# Mutating an antibody Fv against a HicA family toxin

The target was a type II toxin-antitoxin system HicA family toxin from a Phycisphaerales bacterium.

Target sequence (residues named without a prefix): MPLPKGLRPRQVVRALQRAGWTVARQAGGHLILSKPGRRPIPVPQHKTIKTGLLRRIIVEAGLTVDEFNDLR

Starting Fv (heavy chain H: and light chain L:, each numbered sequentially): VH: QVQLVQSGAEVKKPGSSVKVSCKASGYDFISGSLNWVRQAPGQGLEWMGRIKPKKGTTDYNGKFKGRVTITADKSTSTAYMELSSLRSEDTAVYYCARQQSILNIIMYWGQGTLVTVSS VL: DIVMTQTPLSLPVTPGEPASISCRSSKSLVDSDEDDELYWYLQKPGQSPQLLIYQLSYRLSGVPDRFSGSGSGTDFTLKISRVEAEDVGVYYCAQNLYYRETFGGGTKVEIK

Modelled complex:
Amino acid sequence: MPLPKGLRPRQVVRALQRAGWTVARQAGGHLILSKPGRRPIPVPQHKTIKTGLLRRIIVEAGLTVDEFNDLR
Amino acid sequence: QVQLVQSGAEVKKPGSSVKVSCKASGYDFISGSLNWVRQAPGQGLEWMGRIKPKKGTTDYNGKFKGRVTITADKSTSTAYMELSSLRSEDTAVYYCARQQSILNIIMYWGQGTLVTVSS
Amino acid sequence: DIVMTQTPLSLPVTPGEPASISCRSSKSLVDSDEDDELYWYLQKPGQSPQLLIYQLSYRLSGVPDRFSGSGSGTDFTLKISRVEAEDVGVYYCAQNLYYRETFGGGTKVEIK
Repeated sequence: MPLPKGLRPRQVVRALQRAGWTVARQAGGHLILSKPGRRPIPVPQHKTIKTGLLRRIIVEAGLTVDEFNDLR
Repeated sequence: QVQLVQSGAEVKKPGSSVKVSCKASGYDFISGSLNWVRQAPGQGLEWMGRIKPKKGTTDYNGKFKGRVTITADKSTSTAYMELSSLRSEDTAVYYCARQQSILNIIMYWGQGTLVTVSS
Repeated sequence: DIVMTQTPLSLPVTPGEPASISCRSSKSLVDSDEDDELYWYLQKPGQSPQLLIYQLSYRLSGVPDRFSGSGSGTDFTLKISRVEAEDVGVYYCAQNLYYRETFGGGTKVEIK
């Protein structure tokens, strides 16, 4: 499955929550999600998520693109 | 790190006005919303209104519309709530609270400002 | 406006025992993304409210797993599986649909 384009931050957060991540705090222009045993993932609070950033988020979440697409 | 620091307690007479400040730090002030919620002694939480600081757009609880004015100063990252024509029933703790733009959650609250209205 | 009705108003508990708080909304809290926009706050004595649970069932990081939220549509429950002394305070449910937040009347949890 191709990497999706034009996702809003809320859509990315929803997929991460379905993968067991939860909101931890806010820092600057980002919402910080956490999951035990993993580094926190910052998601920007505005605009669409560019594909380069989305790819990094998916990798940091420990997901494949297909797994991410199934969760969104 | 996100902090909302409110102005100090006030004692006011009926018929006067009060203006409470809320200085924000640790986040991008113009993103999302800042809400005002009050709590009378021994009572529950009551939403008063909100402002989106980017454009100054406001929305008010109809119970307070006409008496409440919410403003923001982007240069100082400070929001204000002014309540006019005070009555004894307006005695309450007034909170500001930060609403996130992504999930619309409210997770950061000011320390509260006690406003006492008495003759 | 969406009316939030909370029961009970007062809930004395013995430490170590479970507690359950009910909340009902006058309208469905399900948004266009199929999320329930139901929130639970705890206000400890002398403190500002603190968020415990967002969007029905997600615990904010740092909230103990003895807290759980459940329900759907218009009927919601907050459970504390084993009440501790630090859990004392007033619990509020709230809805955040369309940015106009309304709160339940509160449930005072106290040690008997």

All structures and outcomes here were predicted by computer, and none was measured.

## H:Asn104→Ser + H:Met107→Ile

With H:Asn104→Ser + H:Met107→Ile, predicted binding came out far weaker than for the parent, the best design so far. In CDR-H3, H:Met107 had rested against Val23 and Arg25, while H:Asn104 had no stable contact. Branched isoleucine may have fitted poorly where flexible methionine lay, but the candidate could not be placed reliably on the target, so the cause stayed unclear.

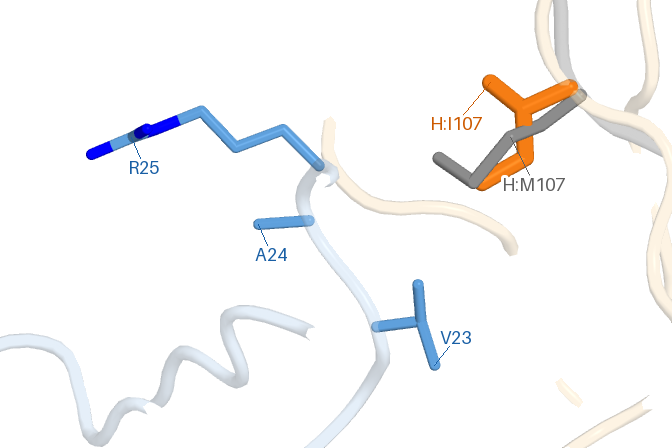
H:Met107→Ile overlaid on the parent's pose near Val23, Ala24 and Arg25, with the old side chain gray, the new one orange and target residues blue. Each close-up shows one of several predicted models, with close polar atoms joined by dashes; the description keeps to bonds found in a majority of the models.

## L:Asp35→Gln + L:Arg59→Leu

With L:Asp35→Gln + L:Arg59→Leu, the modelled hold on the target was essentially unchanged. Neutral glutamine gave up the salt bridges from L:Asp35 to Arg10 and Arg14, and L:59 only grazed Thr22 before and after. Other acidic residues in CDR-L1 may have cushioned the loss. The parent stayed.

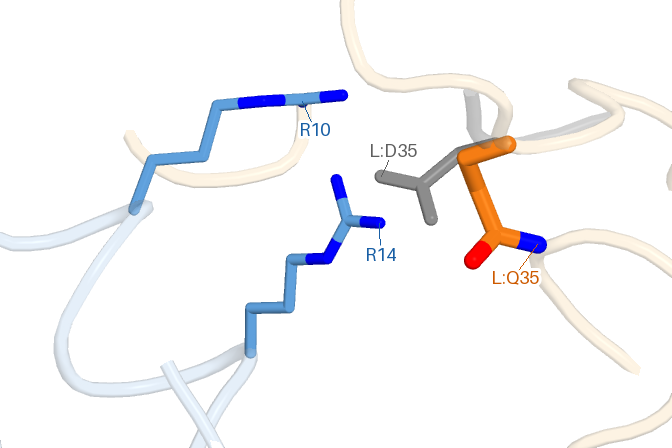
L:Asp35→Gln beside Arg10 and Arg14.

## H:Ser101→Pro + L:Tyr99→Lys

The predicted effect of H:Ser101→Pro + L:Tyr99→Lys on binding was an improvement, and this candidate became the parent. Proline replaced serine's hydrogen bond to Gln45 with packing against the same residue. Its ring restricts the backbone and may have steadied CDR-H3. Neither residue at L:99, in CDR-L3, had a lasting contact, though an indirect contribution remained possible.

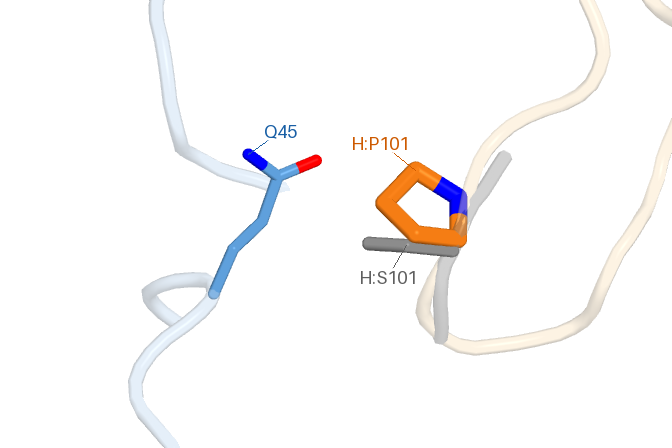
H:Ser101→Pro beside Gln45.

## H:Pro101→Gly + L:Asp31→Asn

With H:Pro101→Gly + L:Asp31→Asn, computed binding fell far below the parent's. Glycine merely brushed Gln26 and Gln45, and asparagine lost the salt bridge to Arg10. Elsewhere, H:Val2 left Gln26, and hydrogen bonds from H:Gly26 to Gly28 and H:Ser31 to Gln45 disappeared. These wider losses were consistent with a more flexible loop unsettling the heavy chain.

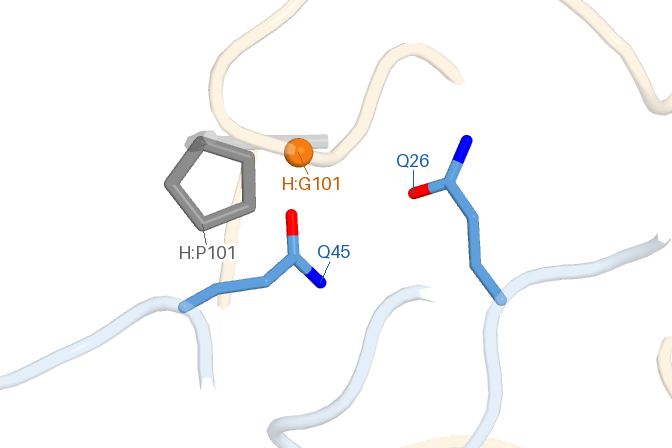
H:Pro101→Gly near Gln26 and Gln45.

## L:Asp31→Tyr + L:Ser61→Glu

With L:Asp31→Tyr + L:Ser61→Glu, the predicted grip loosened sharply. Glutamate kept the backbone pairing with Val23 but lost serine's other hydrogen bonds, to Thr22, Ser34 and the Val23 backbone. Tyrosine forfeited the Arg10 salt bridge, as did neighboring L:Asp33, although L:Glu34 gained one. Bulk in CDR-L1 or added charge in CDR-L2 could have been responsible.

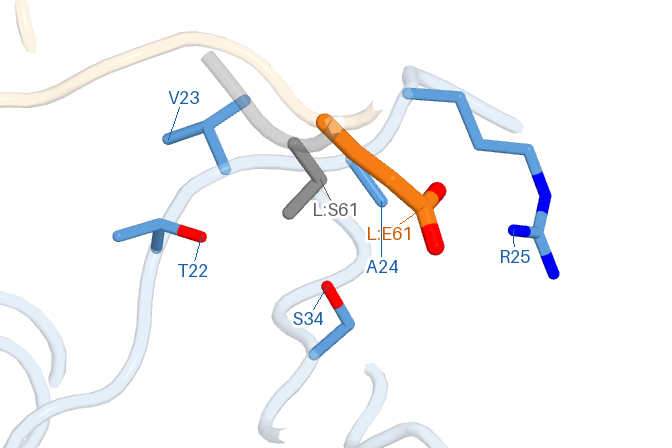
L:Ser61→Glu beside Thr22, Val23, Ala24, Arg25 and Ser34.

## H:Ser31→Ala + L:Ser61→Thr

The computed effect of H:Ser31→Ala + L:Ser61→Thr was about neutral, leaving the parent in place. Threonine, also small and hydroxyl-bearing, reproduced serine's contacts with Thr22, Val23, Ala24 and Ser34. Alanine dropped the CDR-H1 hydrogen bond to Gln45, which therefore seemed dispensable.

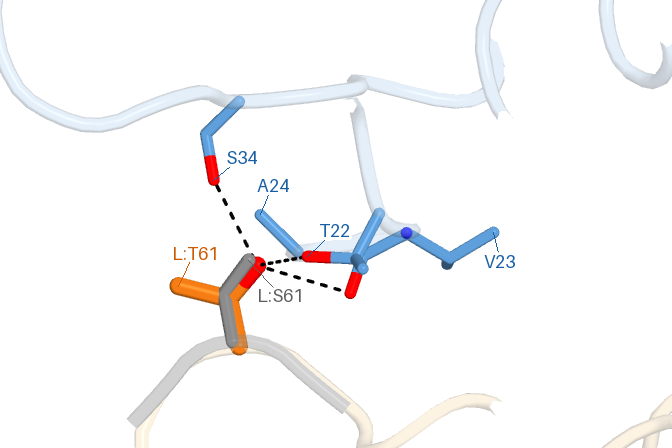
L:Ser61→Thr beside Thr22, Val23, Ala24 and Ser34.

## H:Arg98→Gln + L:Asp33→Glu

With H:Arg98→Gln + L:Asp33→Glu, predicted binding came out stronger, and both mutations were carried forward. Glutamine preserved the hydrogen bond to Gln26 while removing a positive charge, plausibly helpful against an arginine-rich target. The longer acid at L:33 moved its salt bridge from Arg10 to Arg14. H:Asp28 also gained a backbone hydrogen bond with Gly28, while H:Ile105 left Val23. Either mutation could have supplied the benefit.

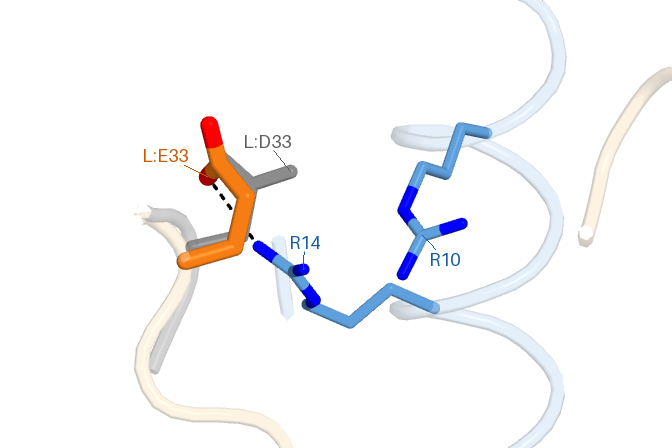
L:Asp33→Glu beside Arg10 and Arg14.

## H:Tyr27→Thr + H:Ile102→Leu

With H:Tyr27→Thr + H:Ile102→Leu, the modelled hold loosened. H:Ile102 had nestled among Pro9, Arg10, Leu31 and Gln45, but leucine retained only Pro9 and Arg10, suggesting that shape mattered beyond hydrophobicity. Threonine exchanged tyrosine's packing against Gln26 for a hydrogen bond. CDR-H1 also lost its backbone bonds to Gly28, though H:Asp28 found His46.

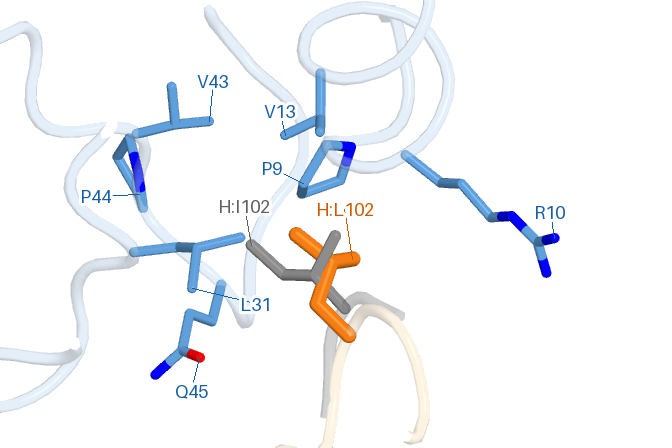
H:Ile102→Leu among Pro9, Arg10, Val13, Leu31, Val43, Pro44 and Gln45.

## H:Tyr27→Asn + L:Arg59→Tyr

The predicted effect of H:Tyr27→Asn + L:Arg59→Tyr was a large reduction in binding. Asparagine hydrogen-bonded to Gln26, but H:Gln98 stopped doing so, and the backbone bonds to Gly28 vanished again. The new L:Tyr59 only skimmed Thr22 and Val23. The repeated pattern suggested that the aromatic ring at H:27 helped position CDR-H1.

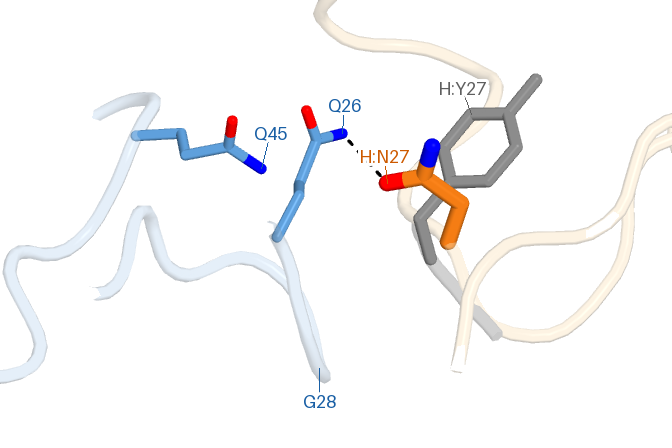
H:Tyr27→Asn near Gln26, Gly28 and Gln45.

## H:Asp28→Ala + H:Ile102→Thr

With H:Asp28→Ala + H:Ile102→Thr, binding was computed to be much weaker than the parent's. Alanine lost the backbone hydrogen bond with Gly28. Threonine still met Pro9, Arg10 and Leu31 but no longer Gln45. Although branched like isoleucine, it is smaller and polar, and probably suited this largely nonpolar patch less well.

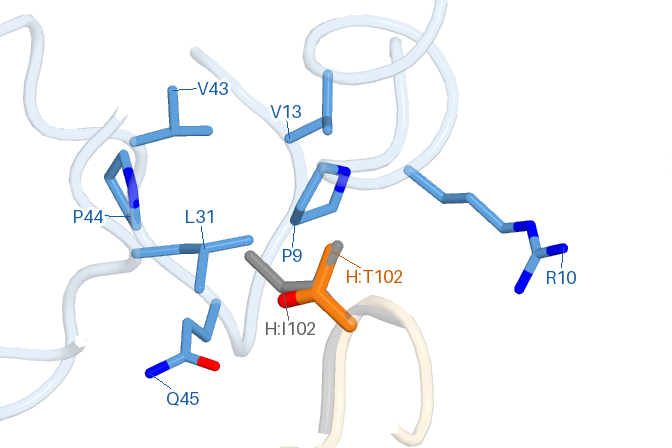
H:Ile102→Thr among Pro9, Arg10, Val13, Leu31, Val43, Pro44 and Gln45.

## H:Tyr108→Pro + L:Tyr58→Asn

With H:Tyr108→Pro + L:Tyr58→Asn, the predicted hold slackened greatly. Proline could not supply tyrosine's hydrogen bond to the Gln26 backbone, and asparagine hardly reached Gln17, which L:Tyr58 had covered. H:Gln98 also lost its bond to Gln26, and H:Ile102 left Arg10. New packing elsewhere apparently failed to compensate for removing these aromatic residues.

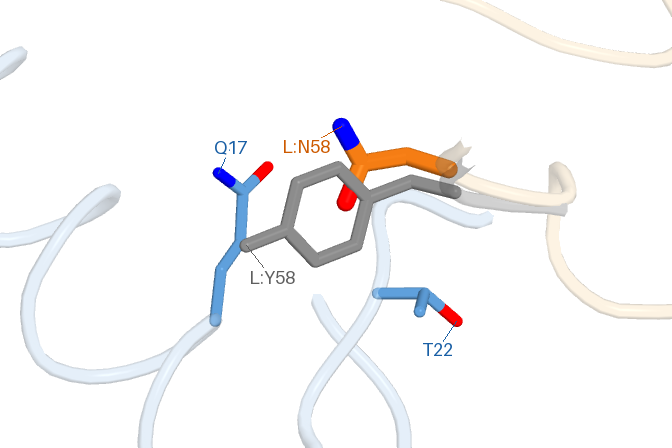
L:Tyr58→Asn near Gln17 and Thr22.

## H:Asp28→Glu + L:Asp31→Ser

The modelled effect of H:Asp28→Glu + L:Asp31→Ser was roughly neutral, so neither was kept. Glutamate lay against Gly29 instead of bonding to the Gly28 backbone. Serine gave up the Arg10 salt bridge, while H:Ile102 gained contact with Val13. That bridge thus appeared expendable here, so its loss alone might not explain the earlier asparagine and tyrosine candidates.

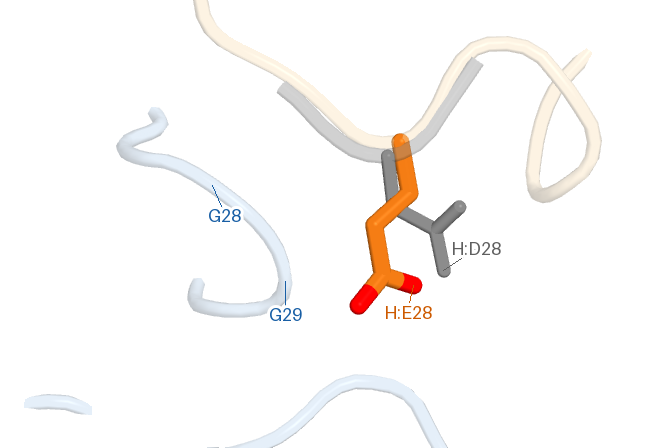
H:Asp28→Glu beside Gly28 and Gly29.

## H:Pro101→Asn + L:Gln55→Asp

With H:Pro101→Asn + L:Gln55→Asp, predicted binding came out far below the parent's. Asparagine still leaned against Gln45 but lacked proline's rigidity. In CDR-L2, the shorter aspartate lost the hydrogen bond to Gln17. CDR-L1 also reshuffled its salt bridges: L:Asp31 gained Arg14, L:Glu33 lost it, and L:Asp35 lost Arg10. Extra negative charge, it seemed, was not automatically useful.

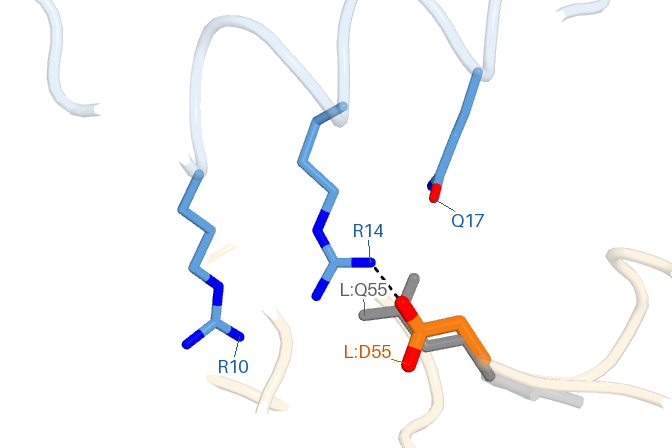
L:Gln55→Asp near Arg10, Arg14 and Gln17.

## H:Gln100→Glu + L:Glu37→Leu

With H:Gln100→Glu + L:Glu37→Leu, the computed grip tightened, giving a new parent. H:Glu100 kept Leu31 and added packing against Gln26, while leucine surrendered a salt bridge to Arg10. H:Ile102 gained Val13 and H:Met107 gained Gln26, although H:Tyr27, H:Asp28 and H:Leu103 each lost contact with a target residue. Better seating of CDR-H3 or less crowding of acids around Arg10 might have helped, but the contacts did not settle it.

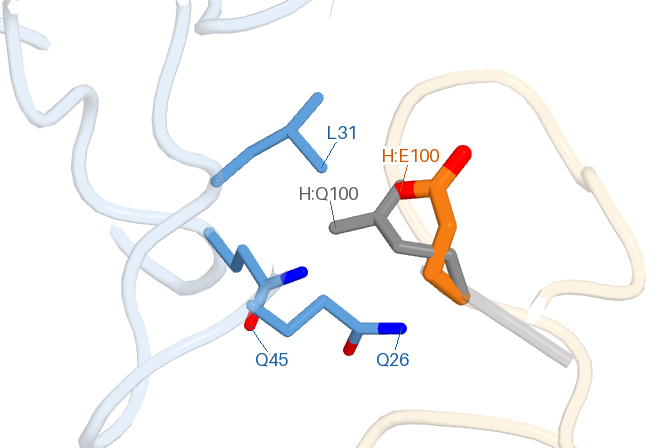
H:Gln100→Glu near Gln26, Leu31 and Gln45.

## H:Gln98→His + L:Ser61→Gln

The predicted effect of H:Gln98→His + L:Ser61→Gln was close to neutral, and the parent stood. Histidine maintained the hydrogen bond to Gln26. L:Gln61 kept only the Val23 backbone pairing and Ala24 packing, as glutamate had. New contacts, including a hydrogen bond from H:Glu100 to Gln45, may have offset the losses. The hydroxyl at L:61 was apparently not essential.

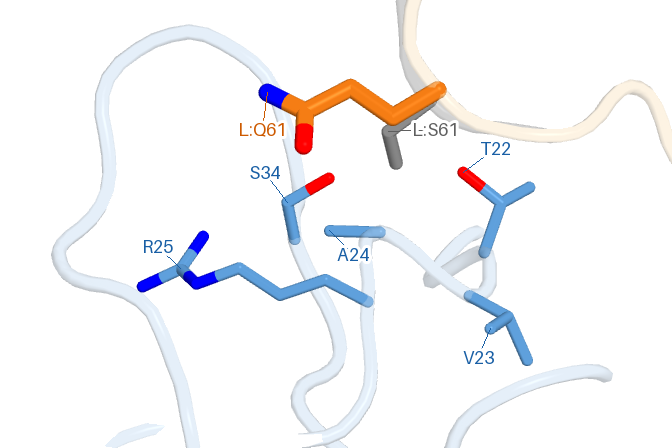
L:Ser61→Gln beside Thr22, Val23, Ala24, Arg25 and Ser34.

## H:Gly26→Asn + L:Arg59→Gly

With H:Gly26→Asn + L:Arg59→Gly, modelled binding was far weaker than for the parent. Both positions were marginal to the interface before and after, so direct contacts explained little. However, L:Ser61 lost hydrogen bonds to Thr22 and the Val23 backbone, and H:Leu103 left Val13. Adding or removing glycine changes backbone freedom and may have distorted either loop.

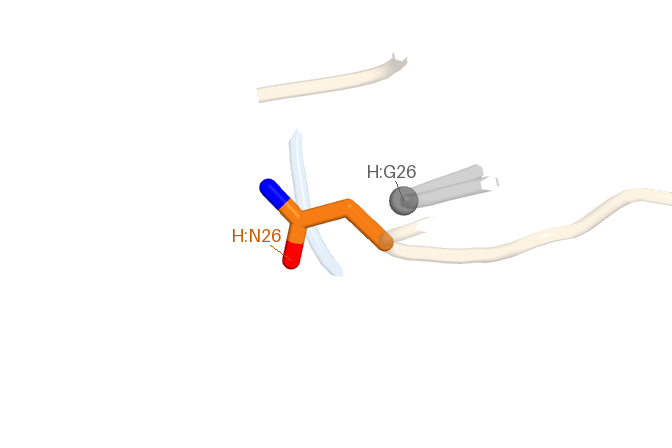
H:Gly26→Asn, with no target residue near enough to appear.

## L:Asp35→Asn + L:Leu60→Arg

With L:Asp35→Asn + L:Leu60→Arg, the predicted hold loosened drastically, and no trustworthy bound arrangement emerged. In the parent, L:Asp35 had bridged Arg10 and Arg14, and L:Leu60 had lain against Val23. Since neutralizing L:35 had been tolerated once, a charged arginine facing nonpolar Val23 was the likelier problem, though this was not tested alone.

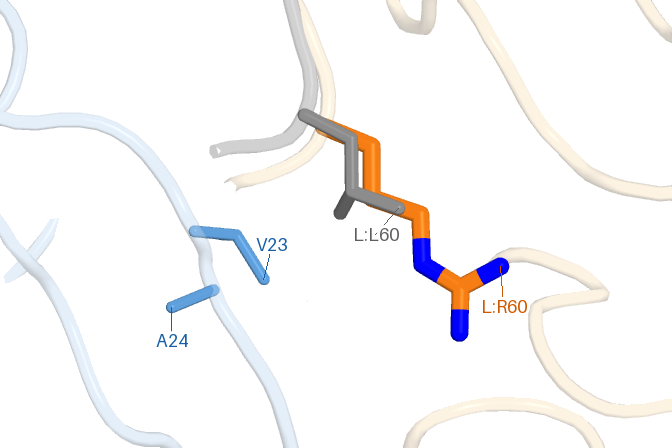
L:Leu60→Arg overlaid on the parent's pose near Val23 and Ala24.

## H:Pro101→Leu + L:Asp35→Gln

The computed effect of H:Pro101→Leu + L:Asp35→Gln was a steep reduction in binding. Leucine still contacted Gln45, glutamine again lost the salt bridges to Arg10 and Arg14, and L:Tyr54 and L:Ser61 shed hydrogen bonds. The earlier tolerance of L:Asp35→Gln pointed toward the loss of proline, although L:Asp35 may have mattered more once L:Glu37 was gone.

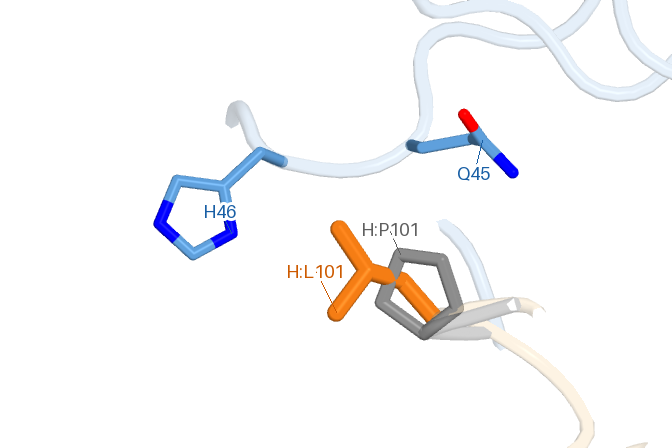
H:Pro101→Leu near Gln45 and His46.

## The best design

The best design carried H:Arg98→Gln + H:Gln100→Glu + H:Ser101→Pro + L:Asp33→Glu + L:Glu37→Leu + L:Tyr99→Lys. It was predicted to bind far better than the starting Fv, with a confidently modelled interface.

Final sequence: VH: QVQLVQSGAEVKKPGSSVKVSCKASGYDFISGSLNWVRQAPGQGLEWMGRIKPKKGTTDYNGKFKGRVTITADKSTSTAYMELSSLRSEDTAVYYCAQQEPILNIIMYWGQGTLVTVSS VL: DIVMTQTPLSLPVTPGEPASISCRSSKSLVDSEEDDLLYWYLQKPGQSPQLLIYQLSYRLSGVPDRFSGSGSGTDFTLKISRVEAEDVGVYYCAQNLYKRETFGGGTKVEIK

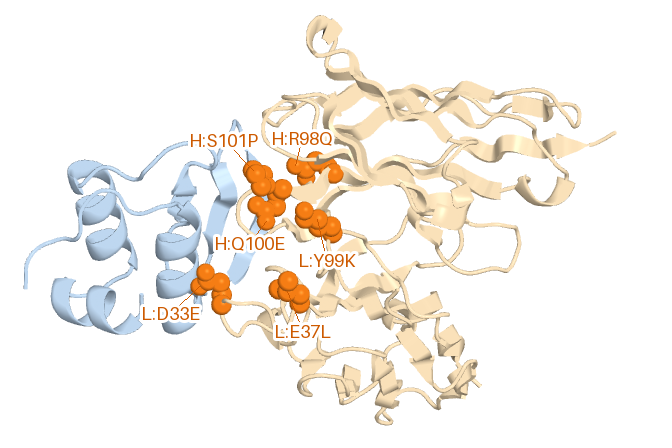
The whole final complex, with the target pale blue, the binder pale orange and side chains that differ from the start as orange spheres.

## What the target wants from a binder

Because mutations came in pairs, these preferences are inferences. The predictions favored a rigid, closely fitting CDR-H3: proline at H:101 against Gln45, and isoleucine at H:102 among Pro9, Arg10, Val13, Leu31 and Gln45. Around Gln26 they favored an uncharged hydrogen-bonding residue at H:98, glutamate at H:100, methionine at H:107 and tyrosine at H:108, with H:Tyr27 nearby.

On the light chain, they favored acids at L:31, L:33 and L:35 facing Arg10 and Arg14, though individual salt bridges could be spared. Gln17 was served by L:Tyr54, L:Tyr58 and the amide of L:Gln55. Val23 suited nonpolar L:Leu60 and backbone pairing with L:61, where serine, threonine and glutamine were all tolerated.

The predictions argued against replacing H:Pro101 or H:Ile102, exchanging these tyrosines for smaller residues, placing charge at L:60 or L:61, and adding or removing glycine in the loops at the edge of the interface.